# A minibinder for the thioredoxin domain of Arabidopsis nucleoredoxin 3

This site on the thioredoxin domain of probable nucleoredoxin 3 from Arabidopsis thaliana posed a mixed chemical problem. A binder had to cover a helical patch of methionine and aromatic side chains while accommodating a neighbouring stretch of strand and loop with glutamates and exposed backbone. All structures and binding effects described here were predicted by computation, not measured.

Target sequence: LYSILAAEGIEFLLSHSGEVPLEYIHGKTICLFFSAIWCRPCKDFTPELIKLYENLQNRGEELEIIFVSFDHDMTSFYEHFWCMPWLAVPFNLSLLNKLRDKYGISRIPSLVPLYSDEISVAEDVIGLIEDYGSEAFPFTKKRKEELKAIDDSKR

Starting binder sequence: SPPRALLERVKKLPEEEIKDKLDEIAEEIYNLMKEYGVLEELNVEGVSLDELKKIIKIKPDTSPEEIRNIMKFFVNLIIDDDARMRRARGEPQ

Predicted complex (target, then binder):
């Protein structure tokens, strides 16, 4: 997984404490979070994602979220990043364009779990989180089907 | 090293002095970022001292401790970038 980020030209990630080498994310479940401070739905969703992240960390899950910014300048990028507890791709429009195109991002907020080809990701991860909170993890089609079956049994 | 010395100064800066020292510390950070080539590494073409000051202050209601942490972040960025570049060149850490 981290070699995929390196292939796009990412040399390191940012934490609130400085640079983090890409090796840091080895063995973790990785989600790319496409967002921007000018986007009201992104700002509304971010607290829910933080709650999910903290709940999963407390349960010992090895989840890492990596902010990919659609912000227009460095000031906006950092303003938004400082409100997040996770990592970020360095602010760089070329990197944004590569990642946007690679993952087909047509709207924000978007959350993209990075799994091997053998694991199918749910089609609307944001909506799944809004519906089920931390129970949506690991955001797979299988998990979505499980949650729906539980809801159907309550009818 | 100069970035590590600045880090220690920022860590020990009294909370009540943080906002008063912001401009001075931001200038020191900016000059070190230029010296160590961090501006080029981050693709921050056009980042000015004034922009760095805005990034560090971020909001009018940012607490002194939040400002300290942002100062530490940028100093650590210099330290971490220098260490990474030294490893890439085969130089001592």
């Amino acid at each position: 997984l981290y070699s995929i980020l390196a292939a796009e030209g990412i040399e390191f990630l940012l934490s609130h404490s400085g640079e983090v080498p890409l090796e840091y994310i080895h063995g973790k479940t990785i989600c790319l979070f496409f967002s921007a401070i000018w986007c009201r739905p992104c700002k509304d969703f971010t607290p829910e994602l933080i709650k999910l992240y903290e709940n999963l960390q407390n349960r010992g899950e090895e989840l890492e979220i990596i902010f990919v910014s659609f912000d227009h300048d460095m000031t906006s990028f950092y303003e938004h990043f400082w409100c997040m507890p996770w990592l970020a791709v360095p602010f760089n429009l070329s990197l944004l364009n590569k990642l946007r195109d690679k993952y087909g991002i047509s709207r924000i907020p978007s959350l993209v779990p990075l799994y091997s080809d053998e694991i199918s990701v749910a089609e609307d991860v944001i909506g799944l989180i809004e519906d089920y909170g931390s129970e949506a993890f690991p955001f797979t089609k299988k998990r979505k089907e499980e949650l729906k079956a539980i809801d159907d049994s309550k009818r | 090293s100069p970035p590590r010395a600045l880090l220690e100064r920022v860590k020990k800066l009294p909370e009540e002095e943080i906002k008063d020292k912001l401009d001075e510390i931001a200038e020191e950070i900016y000059n070190l970022m230029k010296e160590y080539g961090v501006l080029e590494e981050l693709n921050v073409e056009g980042v000015s001292l004034d922009e760095l000051k805005k990034i560090i202050k971020i909001k009018p209601d940012t607490s002194p401790e939040e400002i300290r942490n942002i100062m530490k972040f940028f100093v650590n960025l210099i330290i971490d970038d220098d260490a990474r570049m030294r490893r890439a060149r085969g130089e001592p850490q």

Each trial made one mutation in the working design, the best binder up to that point, and was judged against it.

## Trial 1: R84D

Binder Arg84, in helix 5, formed salt bridges with target Glu11 and Glu19 and lay against Phe12. With aspartate in its place, the predicted effect was strongly negative. No reliable pose emerged, probably because an acid now faced the glutamates.

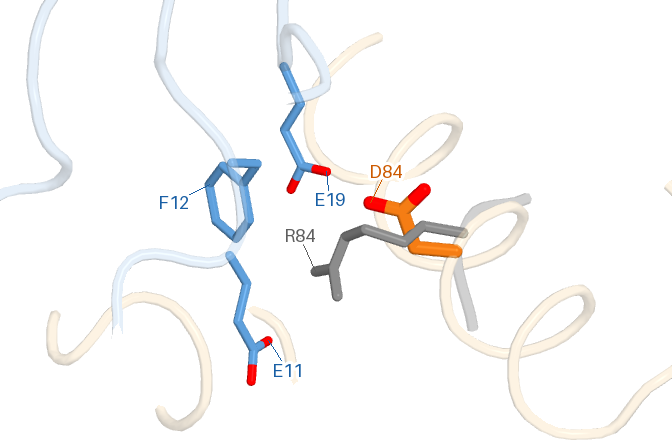
R84D near target Glu11, Phe12 and Glu19, with the old side chain gray, the new one orange and target residues blue. Here and below, any dashes link polar atoms that lie close in one sampled model; only those that persist from model to model count as bonds in the text.

## Trial 2: I70R

Arginine replaced binder Ile70, a helix 5 residue that touched target Trp82. The modelled interface improved greatly, and I70R entered the working design. Arg70 met the same tryptophan, so the gain may have come from setting a positive charge against the aromatic ring.

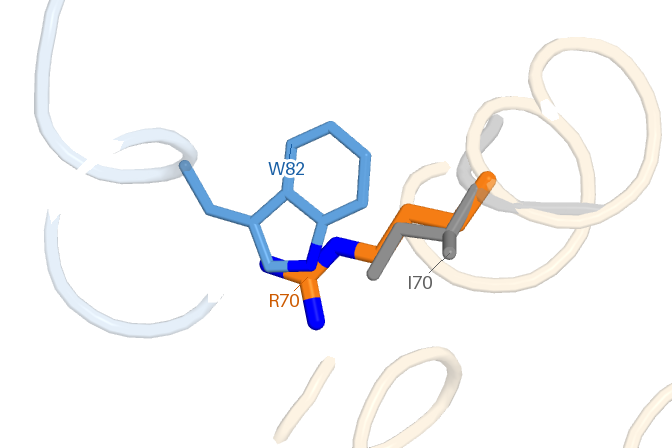
I70R beside target Trp82.

## Trial 3: K57V

Binder Lys57, in helix 4, had no persistent contact with the target and was changed to valine. The variant was predicted to bind better, and K57V was kept. Valine made no lasting contact either, leaving the gain unexplained.

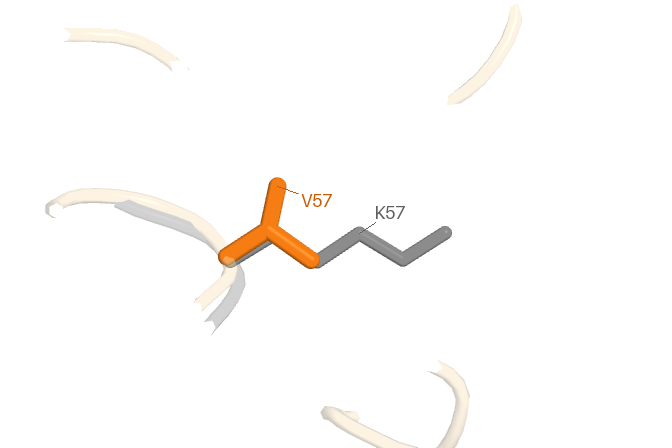
K57V, with no target residue near enough to draw.

## Trial 4: F73I

Binder Phe73, in helix 5, reached from target Ser15, His16, Ser17 and Gly18 across to Tyr78 and Trp82. Isoleucine here was predicted to destabilize the complex severely. The binder could not be placed with confidence, suggesting that a shorter, branched side chain could not bridge these surfaces as the ring had.

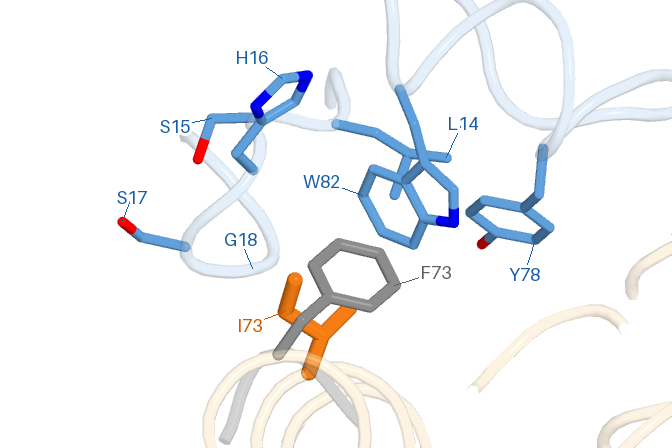
F73I among target Leu14 to Gly18, Tyr78 and Trp82.

## Trial 5: D80Q

Glutamine replaced binder Asp80, which rested against target Glu19 from helix 5 and hydrogen-bonded to its backbone. The predicted effect was positive, and D80Q was carried forward. Gln80 preserved both interactions, so relief of charge repulsion was the likely benefit. Elsewhere, binder Phe73 gained contact with target Leu14, while binder Val47 left target Met74.

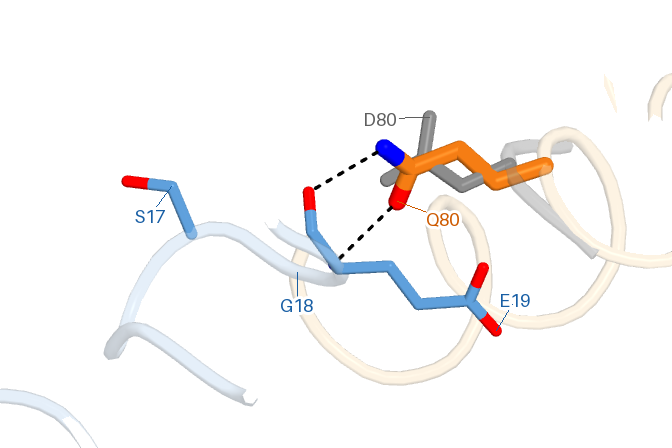
D80Q beside target Ser17, Gly18 and Glu19.

## Trial 6: R70F

Binder Arg70, lying against target Trp82, became phenylalanine. This design was predicted to bind far worse and had no dependable pose. An aromatic ring apparently could not stand in for the flexible, charged side chain.

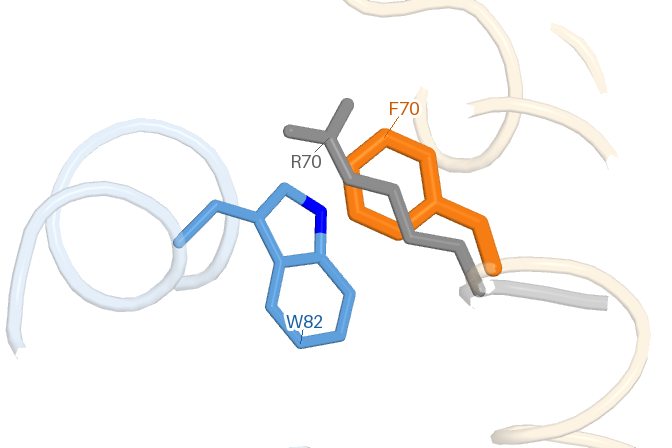
R70F beside target Trp82.

## Trial 7: N76Y

Binder Asn76, in helix 5, hydrogen-bonded to the backbone of target Ser17. Mutation to tyrosine left predicted binding about the same, and asparagine stayed. Tyr76 only grazed target Ser17 and Gly18. Binder Phe73 shifted from target Ser17 to Ser15, and binder Val47 regained target Met74. The hydrogen bond seemed dispensable, or else these shifts offset its loss.

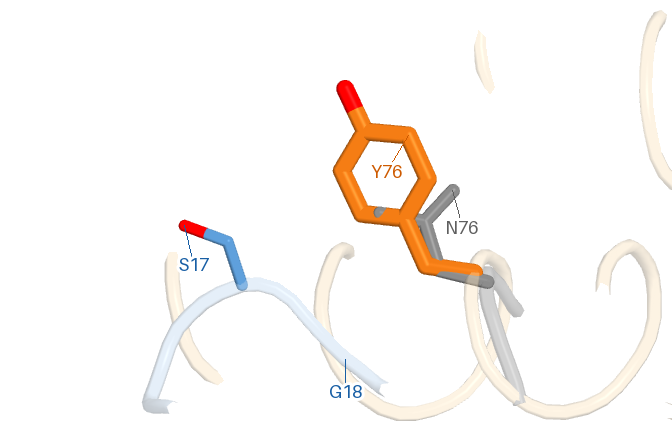
N76Y beside target Ser17 and Gly18.

## Trial 8: I58V

Binder Ile58, a loop residue touching target Glu79 and Trp82, was shortened to valine. The predicted effect was roughly neutral, and the mutation was not kept. Val58 reached Glu79 but not Trp82, suggesting that this particular tryptophan contact contributed little.

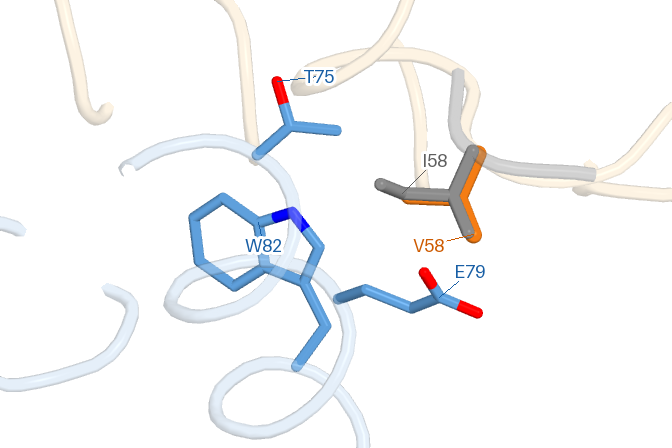
I58V near target Thr75, Glu79 and Trp82.

## Trial 9: L42V

Binder Leu42, in helix 3, only brushed target Met74 and Phe91 in the working design. With valine there, the modelled interface neither improved nor deteriorated appreciably, so leucine remained. Binder Val42 and Val47 both settled against target Met74, apparently for little net benefit.

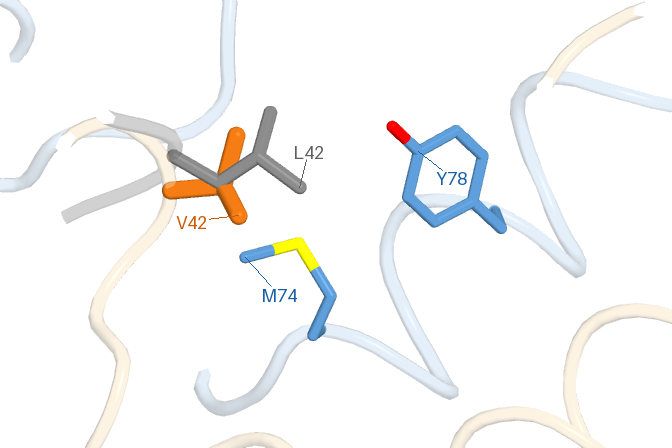
L42V near target Met74 and Tyr78.

## Trial 10: R70M

Methionine replaced binder Arg70 next to target Trp82. The modelled interface deteriorated sharply. Met70 still touched the tryptophan, but the backbone hydrogen bond between binder Ile55 and target Trp82 disappeared. Isoleucine, phenylalanine and methionine all fell well short of arginine, which pointed to its guanidinium group as the useful feature.

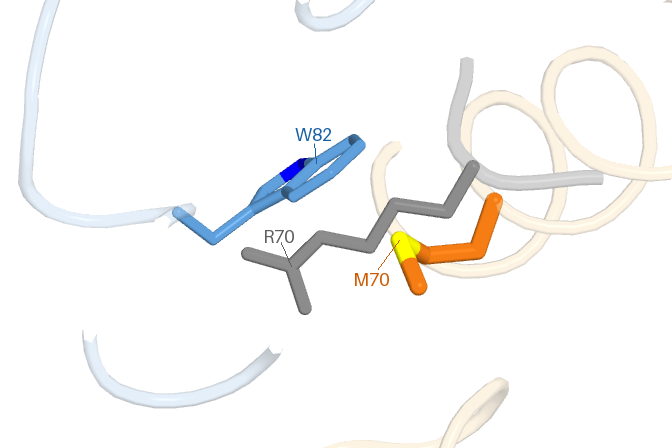
R70M beside target Trp82.

## Trial 11: R84I

Binder Arg84, at this stage salt-bridged to target Glu19 and resting on Phe12, was changed to isoleucine. The variant was predicted to bind much worse. Ile84 scarcely reached Glu19. Since both an acidic and a neutral replacement fared badly, arginine's positive charge and reach probably mattered in themselves.

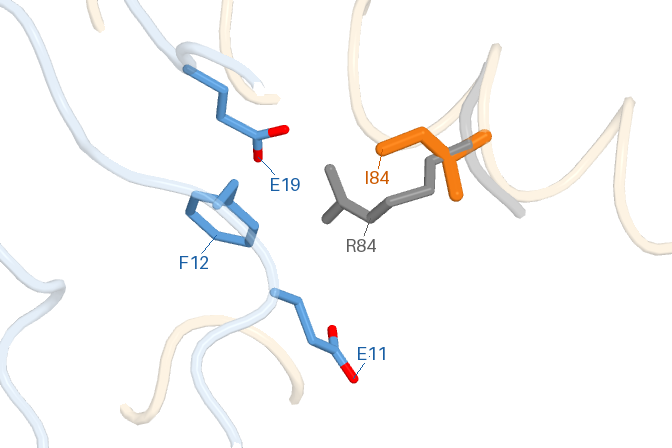
R84I near target Glu11, Phe12 and Glu19.

## Trial 12: F73L

Leucine replaced binder Phe73, then in contact with target Leu14, His16, Ser17, Gly18, Tyr78 and Trp82. The predicted effect was large and negative. Leu73 lost Leu14 and Tyr78 while keeping the rest, and binder Val47 took over from Val44 at target Met74. Like isoleucine, leucine seemed too small to fill the ring's space.

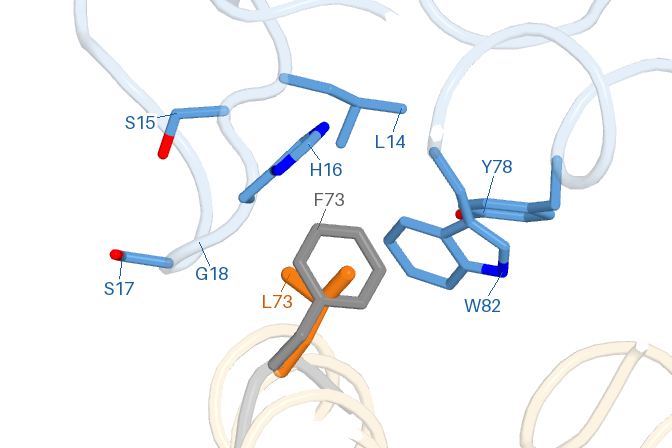
F73L among target Leu14 to Gly18, Tyr78 and Trp82.

## Trial 13: F74A

Binder Phe74, in helix 5, leaned on target Tyr78. Trimming it to alanine was predicted to destabilize the complex. Ala74 had no consistent partner, and binder Ile55 lost contact with target Thr75. The ring likely helped to cover the helical patch.

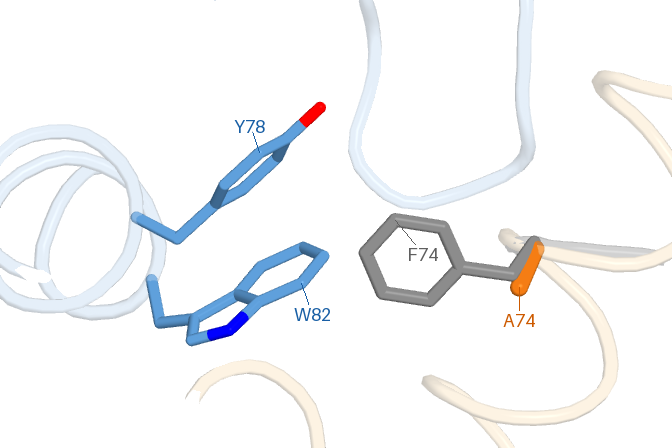
F74A near target Tyr78 and Trp82.

## Trial 14: Q80S

Binder Gln80, which touched target Glu19 and hydrogen-bonded to its backbone, became serine. Predicted binding hardly changed, and glutamine was retained. Ser80 stayed against Glu19 without the hydrogen bond, and binder Phe73 lost target Ser17. This supported the idea that shedding aspartate's charge mattered more than the bond.

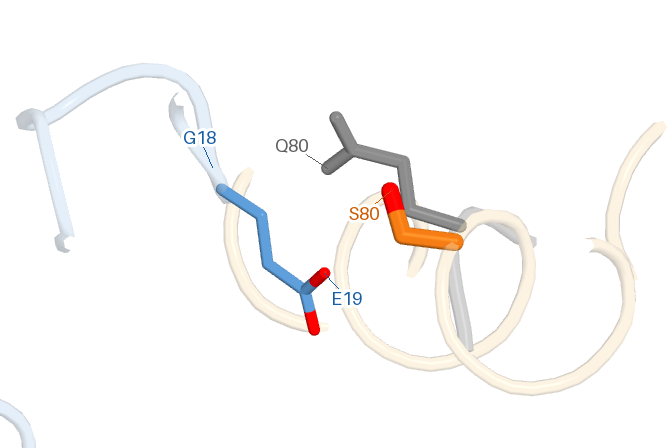
Q80S beside target Gly18 and Glu19.

## Trial 15: L42H

Histidine replaced binder Leu42, which lay at the edge of target Met74 and Phe91. The variant was predicted to bind about as well and was not adopted. His42 contacted target Phe12 and Glu19 and hydrogen-bonded to the latter. The cost of stripping water from these polar groups may have cancelled any gain.

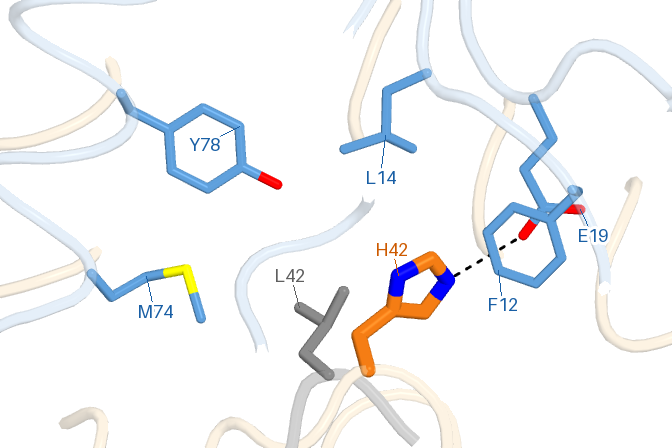
L42H near target Phe12, Leu14, Glu19, Met74 and Tyr78.

## Trial 16: V44M

Binder Val44, a loop residue touching target Met74, was changed to methionine. The mutation was predicted to stabilize the complex and joined the working design. Met44 kept that contact, and binder Val47 returned to the same target residue. Binder Glu41 gained target Phe12, and binder Phe73 traded target Ser17 for Ser15. The longer, flexible side chain may have seated the loop more snugly.

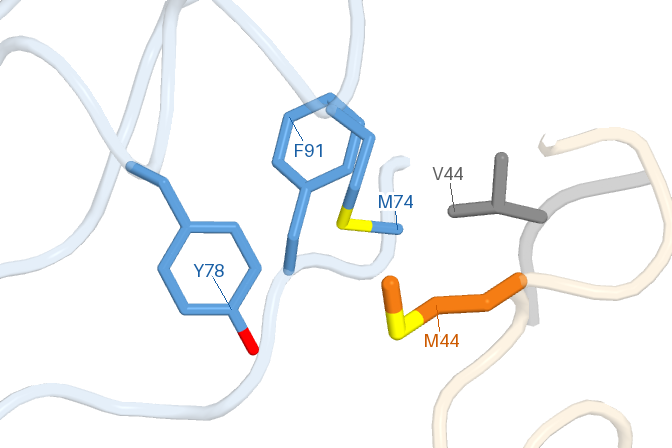
V44M near target Met74, Tyr78 and Phe91.

## Trial 17: N76L

Leucine replaced binder Asn76, the hydrogen-bond partner of the target's Ser17 backbone. The modelled interface deteriorated greatly. The binder adopted a different pose, with Leu76 against target Phe12, Leu14, Gly18 and Glu19. Tyrosine had given up the same bond without penalty, so its loss alone was an unlikely cause. Leucine may instead have favored a competing arrangement.

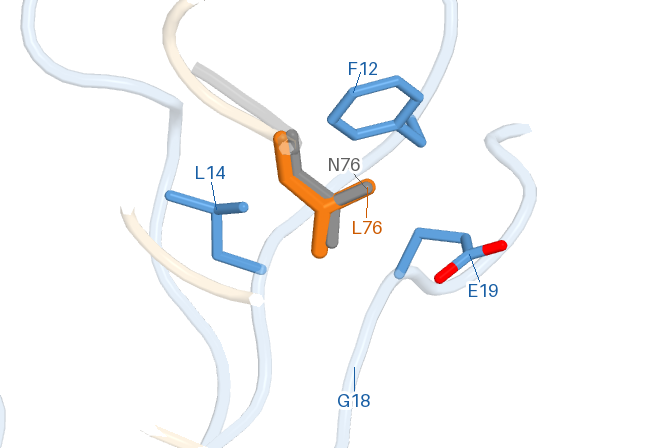
N76L near target Phe12, Leu14, Gly18 and Glu19, with the old binder laid onto the new pose.

## The design with V44M, K57V, I70R and D80Q

The best design overall carried these four mutations. It was predicted to bind far better than the starting binder, and its interface was modelled with confidence.

Final binder sequence: SPPRALLERVKKLPEEEIKDKLDEIAEEIYNLMKEYGVLEELNMEGVSLDELKKIIVIKPDTSPEEIRNRMKFFVNLIIQDDARMRRARGEPQ

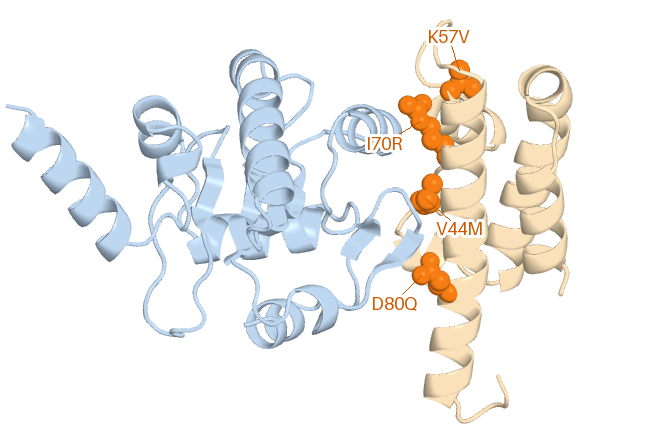
The whole final complex, with the target pale blue, the binder pale orange and side chains that differ from the start as orange spheres.

## What this target wants from a binder

The predictions favored an interface carried by binder helix 5. They called for arginine at position 70 against target Trp82, phenylalanine at 73 between the target's strand-and-loop segment and helical aromatics, and arginine at 84 facing target Glu11 and Glu19. Further support came from a large ring at binder position 74 against target Tyr78, a neutral polar residue at 80 beside target Glu19, and methionine at 44 against target Met74. Valine at binder position 57 was also preferred, for no evident reason, while positions 42 and 58 tolerated the substitutions tried.

The predictions argued against hydrophobic replacements for either arginine, acids at binder positions 80 or 84, smaller aliphatic side chains at 73 or 74, and leucine at 76.